Engineer: The target is a head decoration protein from an Acidimicrobiia bacterium: MGQQIEISSVVTLDSIALFETDRSITGQDGIGYDAAPEDSTTPPADLAVRLFDAVPGLERVYVASNQVTAKRATDWDEDSLATAKSVISGLFVHYVAN

The starting antibody Fv, with heavy chain (HC) and light chain (LC) each numbered sequentially, is: VH: EVQLVQSGAEVKKPGASVKVSCKASGYEFKNHEIYWVRQAPGQGLEWIGEIFPSRGKTNFNEKFKSRATLTVDTSTSTAYLELSSLRSEDTAVYYCARDLFLSYWGQGTLVTVSS VL: DIQMTQSPSSLSASVGDRVTITCKASQNIIKLLAWFQQKPGKAPKGLIYSASNLRSGVPSRFSGSGSGTDFTLTISSLQPEDFATYYCQQGFSEPYTFGQGTKVEIK

Analyst: All structures here are computed rather than measured, as is every verdict on whether binding rises, falls or holds.

Engineer: What does LC Y49H do?

Analyst: It is predicted to be harmful. LC Y49, a framework residue, rests against target A64. With histidine the complex cannot be modelled reliably, so the new contacts are unknown. The smaller, more polar ring may cover that surface less well.

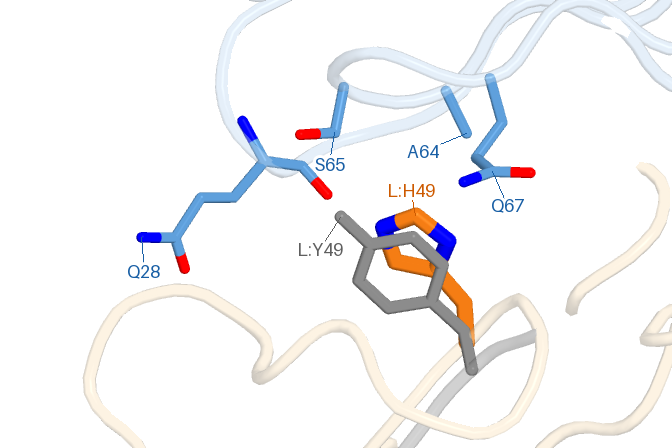
LC Y49H is shown near target Q28, A64, S65 and Q67, with the old side chain gray, the new one orange and the target's residues blue. The close-ups each come from a single predicted structure, whose polar contacts are dashed; only those that persist from model to model count as bonds in the text.

Engineer: How about HC K57H, in CDR-H2?

Analyst: Predicted binding is essentially unchanged. Lysine lies against target D34, and histidine keeps that contact while adding a hydrogen bond to it. Elsewhere HC F52 reaches target R60, but LC I30 leaves target I16 and LC N53 loses its hydrogen bond to target Q67. Gains and losses may cancel, and the starting sequence remains the working design.

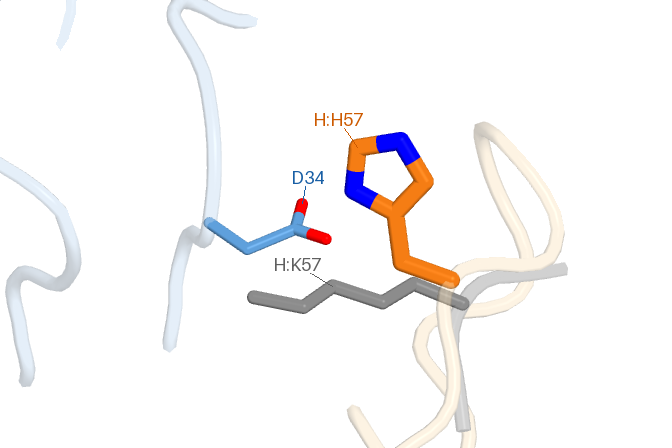
HC K57H is shown with target D34.

Engineer: What happens with LC G91V, in CDR-L3?

Analyst: Predicted affinity is higher, and this becomes the working design. Neither glycine nor valine makes a lasting contact with the target. However, LC E94 gains a salt bridge to target R60 and HC F52 settles against the same arginine, while the LC I30 and N53 contacts with target I16 and Q67 drop away. Valine restricts the backbone more than glycine, so it may steady the loop, but the contacts alone do not establish the cause.

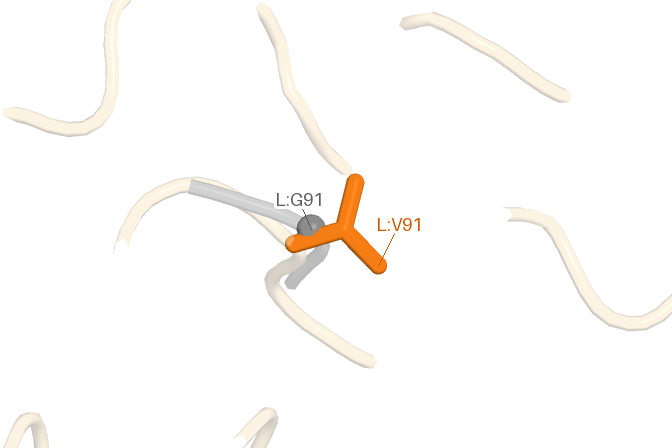
LC G91V is shown, with no target residue near enough to draw.

Engineer: With that valine in place, what about LC L32F?

Analyst: It is predicted to weaken binding severely. This CDR-L1 leucine sits against target T69, and phenylalanine leaves no trustworthy model of the complex. A rigid ring may be too bulky for the space that leucine fills.

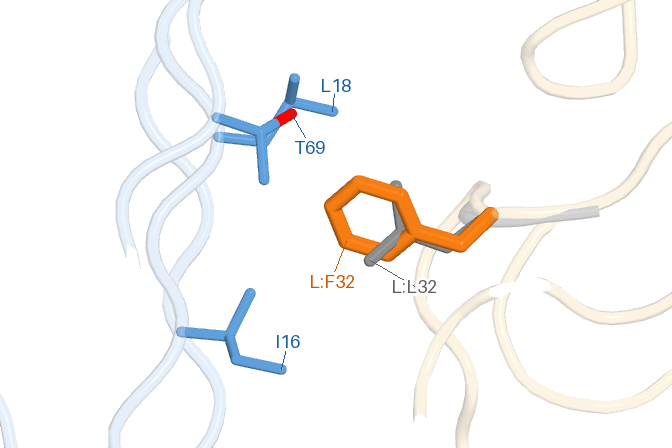
LC L32F is shown with target I16, L18 and T69.

Engineer: And HC L100A, in CDR-H3?

Analyst: Predicted binding is reduced. Leucine lies against target Y62, while alanine makes no consistent contact. HC Y104 also lets go of target D29, HC Y35 loses its hydrogen bond to target R60, and HC D99 comes close to the like charge of target D29. The leucine probably both covers the tyrosine and helps position its own loop.

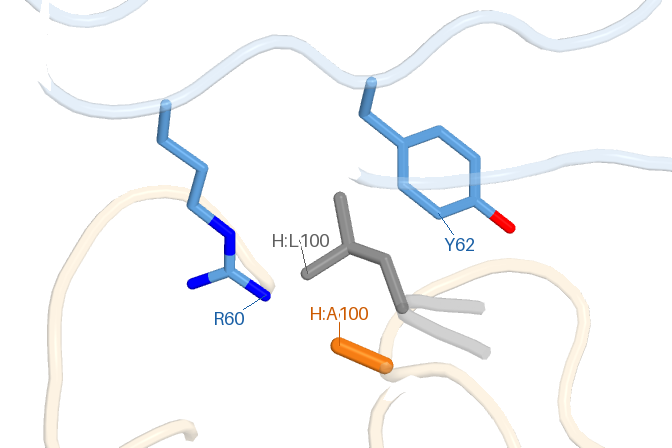
HC L100A is shown with target R60 and Y62.

Engineer: Where does HC R55V, in CDR-H2, leave us?

Analyst: With much lower predicted affinity. The arginine forms a salt bridge with target D34 and touches target A35. Valine, short and uncharged, holds neither. The effects spread, as HC R98 and Y104 lose contacts with target D29 and LC L32 moves from target T69 to I16. That suggests the arginine helps set how the whole Fv sits.

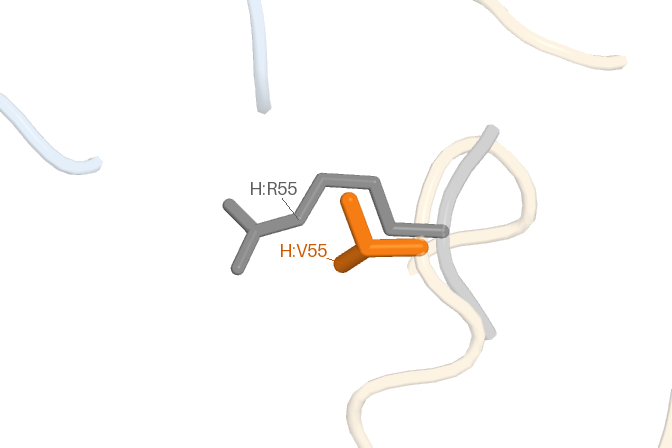
HC R55V is shown with the old binder overlaid on the new pose and no target residue near enough to draw.

Engineer: What comes of LC E94Q, in CDR-L3?

Analyst: It is predicted to boost binding, so it joins LC G91V in the working design. Glutamate forms a salt bridge with target R60, whereas glutamine only grazes it. The HC E33 bridge to that arginine also disappears in this model, and HC F52 gains contact with target Y33. The lost bridges do not explain an improvement. Possibly, with HC E33 and E50 already near target R60, another acid costs more in repulsion and lost hydration than it returns.

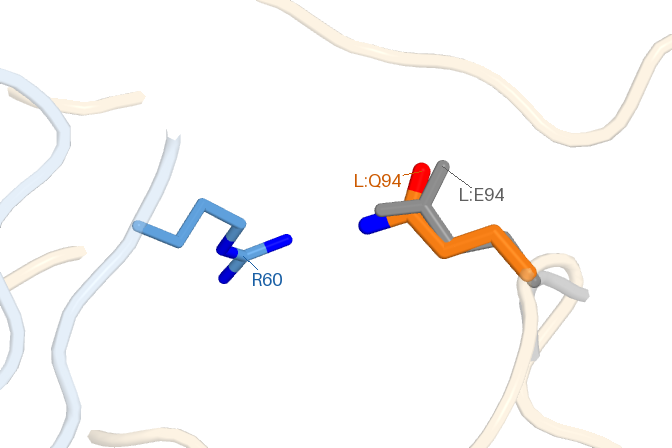
LC E94Q is shown with target R60.

Engineer: How does HC F101V fare, in CDR-H3?

Analyst: The substitution is predicted to diminish binding. Valine still touches target Y62, as phenylalanine does, and even adds a hydrogen bond to it through its own backbone. But HC Y35 and F52 lose target R60, although HC E33 regains it, and HC Y104 loses its hydrogen bond to target D29. The broad ring probably suits the tyrosine better and supports the surrounding contacts.

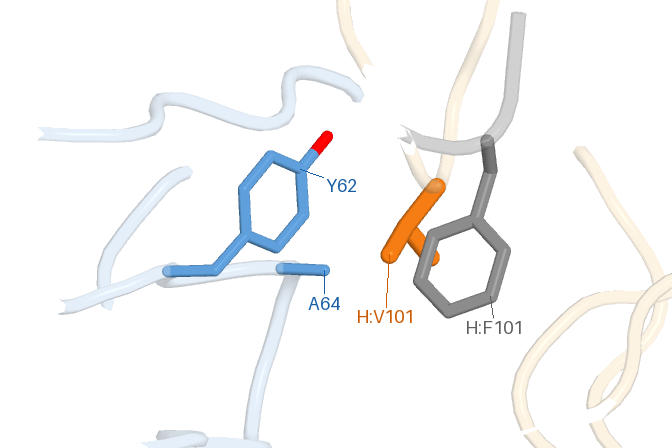
HC F101V is shown with target Y62 and A64.

Engineer: Back in CDR-H2, what does HC R55N give?

Analyst: Predicted affinity is lower. Asparagine replaces the salt bridge to target D34 with a hydrogen bond and loses the contact with target A35. HC H32 gains a hydrogen bond to the target G30 backbone and HC E33 bridges to target R60, without making up the difference. The drop is smaller than with valine, perhaps because target D34 still has a polar partner here.

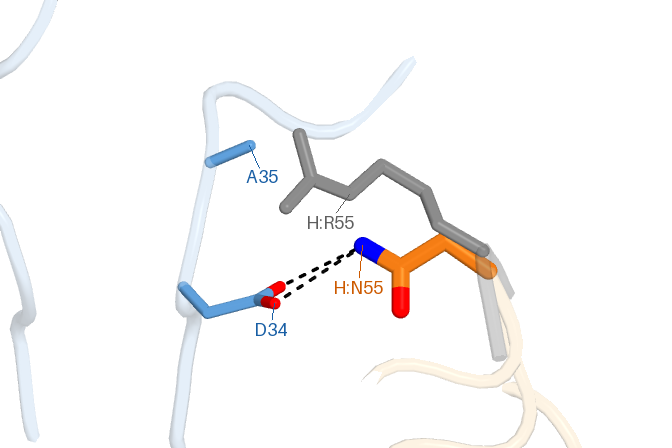
HC R55N is shown with target D34 and A35.

Engineer: And HC R55Y at the same position?

Analyst: Predicted binding is sharply reduced. Tyrosine keeps the contact with target A35 and forms a hydrogen bond to the target A36 backbone, but it does not engage target D34. HC H32 and E33 make the same gains as with asparagine. Valine and tyrosine both abandon the aspartate and fare worst, which suggests that reaching it, preferably with a positive charge, matters more than bulk. The arginine stays.

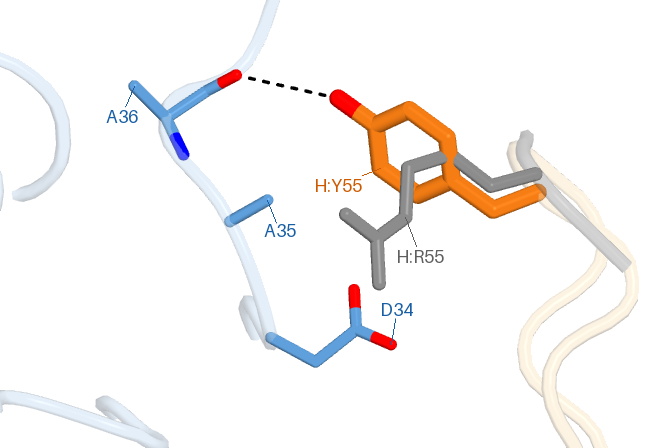
HC R55Y is shown with target D34, A35 and A36.

Engineer: What is the effect of HC Y104R, in CDR-H3?

Analyst: It is predicted to strengthen binding and is carried into the working design. Tyrosine lies against target D29 and donates a hydrogen bond to it, while arginine forms a salt bridge. HC S103 also comes to rest on that aspartate, and LC Y49 reaches target Q28. HC D99 ends up near target D29 too, an unfavorable pairing that the added positive charge may soften.

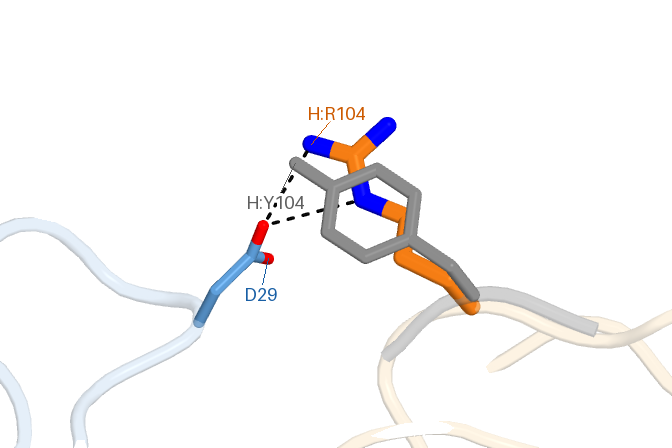
HC Y104R is shown with target D29.

Engineer: What about HC E50D, in CDR-H2?

Analyst: That one is predicted to be harmful. Glutamate forms a salt bridge with target R60, but aspartate has no stable contact with the target. The charge is the same and the side chain is one carbon shorter, so reach is the likely problem. New contacts from HC R55 to target A35 and from HC D99 to target Y62 do not compensate.

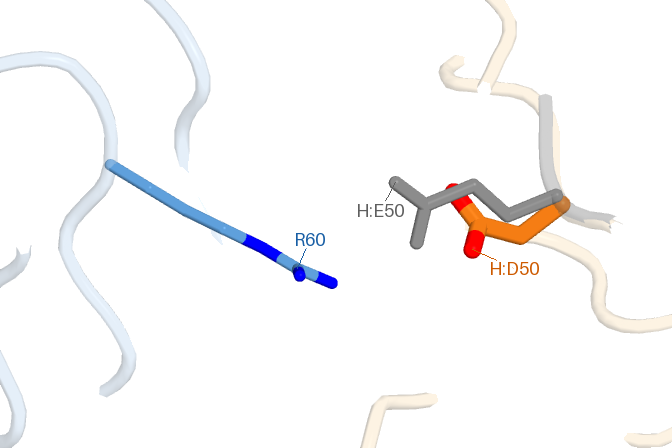
HC E50D is shown with target R60.

Engineer: How does LC L32S behave, in CDR-L1?

Analyst: Predicted affinity falls steeply. Leucine rests on target T69, and with serine the placement of the complex is too uncertain to read contacts from. Since both a small polar residue and a large aromatic one fare badly, this site seems to need a nonpolar side chain of about leucine's size and shape.

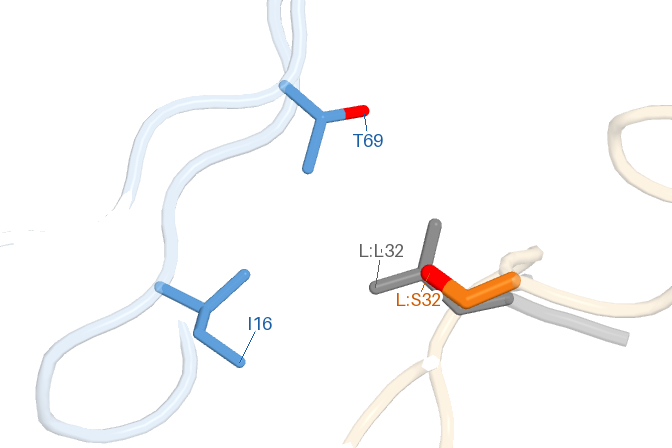
LC L32S is shown with target I16 and T69.

Engineer: What does HC S103V bring to CDR-H3?

Analyst: It is predicted to weaken binding. Both serine and valine touch target D29. HC D99 moves away from that aspartate and meets target Y62, while LC Y49 loses a hydrogen bond to target S65. These mixed changes give no clear explanation, though a branched, nonpolar group may be a poorer neighbor for a carboxylate than a small hydroxyl is.

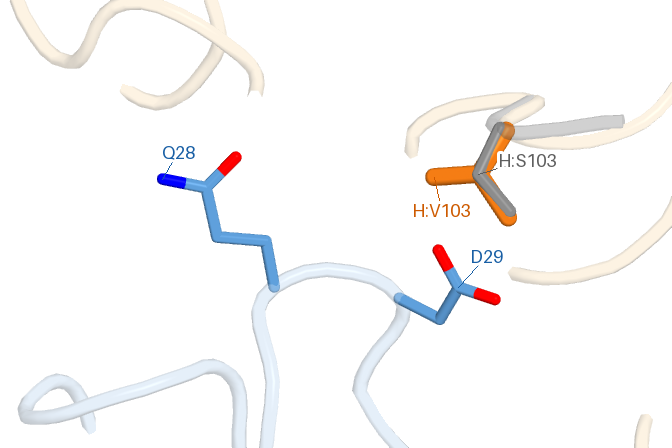
HC S103V is shown with target Q28 and D29.

Engineer: And HC R104P, beside it?

Analyst: Predicted binding is greatly reduced. The salt bridge to target D29 vanishes, and proline offers no steady contact in its place. HC S103 also leaves the aspartate, and HC F52 leaves target R60. Unlike tyrosine or arginine, proline cannot donate a hydrogen bond, and its constrained backbone may distort the loop.

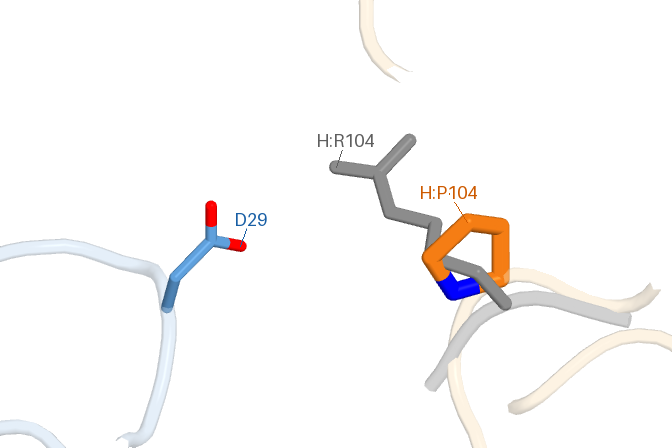
HC R104P is shown with target D29.

Engineer: What follows from LC K31E, in CDR-L1?

Analyst: It is predicted to diminish binding. Lysine forms a salt bridge with target E20, whereas glutamate loses it and lies against target L18. The HC F52 contact with target R60 and the LC Y49 hydrogen bond to target S65 also go. Reversing the charge probably turns an attraction to target E20 into a repulsion.

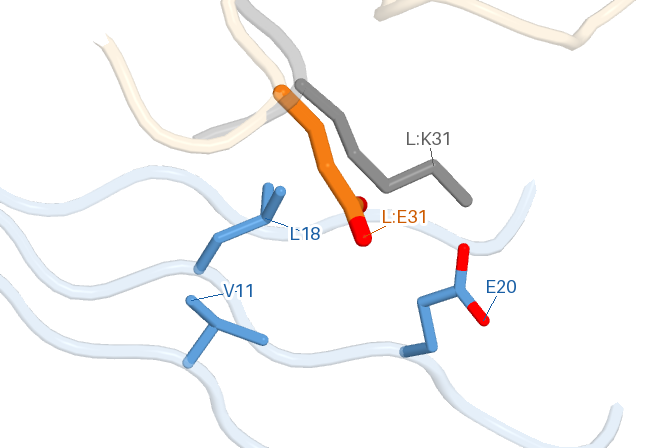
LC K31E is shown with target V11, L18 and E20.

Engineer: Which design comes out best across the rounds?

Analyst: The one carrying LC G91V/E94Q and HC Y104R. Its interface is modelled with confidence, and its predicted binding is far better than that of the starting Fv. Its sequence is: VH: EVQLVQSGAEVKKPGASVKVSCKASGYEFKNHEIYWVRQAPGQGLEWIGEIFPSRGKTNFNEKFKSRATLTVDTSTSTAYLELSSLRSEDTAVYYCARDLFLSRWGQGTLVTVSS VL: DIQMTQSPSSLSASVGDRVTITCKASQNIIKLLAWFQQKPGKAPKGLIYSASNLRSGVPSRFSGSGSGTDFTLTISSLQPEDFATYYCQQVFSQPYTFGQGTKVEIK

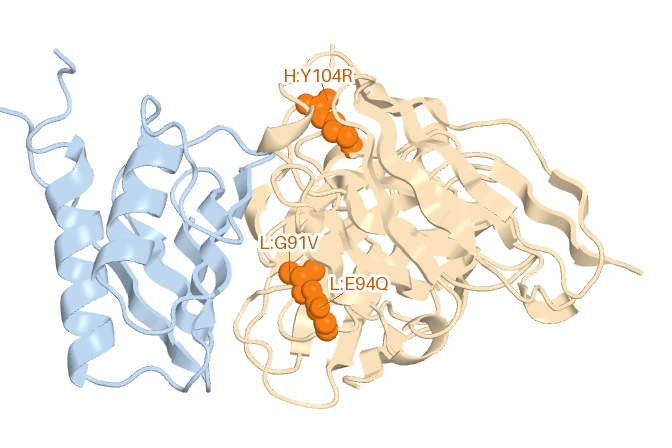
The whole final complex is shown with the target pale blue, the binder pale orange and the side chains that differ from the start as orange spheres.

Engineer: So what does this target want from a binder?

Analyst: The predictions favor positive side chains facing its acidic residues. Target D29 pairs with HC R104, HC R98 and LC R55, with a small polar HC S103 alongside, and target E20 pairs with LC K31. Near target D34, arginine is preferred at HC 55, although the final model shows it bonding to the target A36 backbone instead. HC 57 accepts lysine or histidine.

Target R60 is held by HC E33 and E50, with hydrogen bonds from HC Y35 and LC Y96. Here the predictions favor the reach of glutamate at HC 50, neutral glutamine at LC 94, and valine over glycine at LC 91, which seems to act indirectly.

The nonpolar contacts favor well-fitted side chains: HC L100 and F101 on target Y62, LC L32 on target T69, and tyrosine at LC 49 beside target Q28 and S65. LC I30 and F92 cover the patch of target V11, L13 and I16, though no round varies them.

The predictions argue against shortening the side chains at HC 50, 100 and 101, reversing the charge at LC 31 or making HC 103 nonpolar. The largest predicted losses come from phenylalanine or serine at LC 32, valine or tyrosine at HC 55, and proline at HC 104.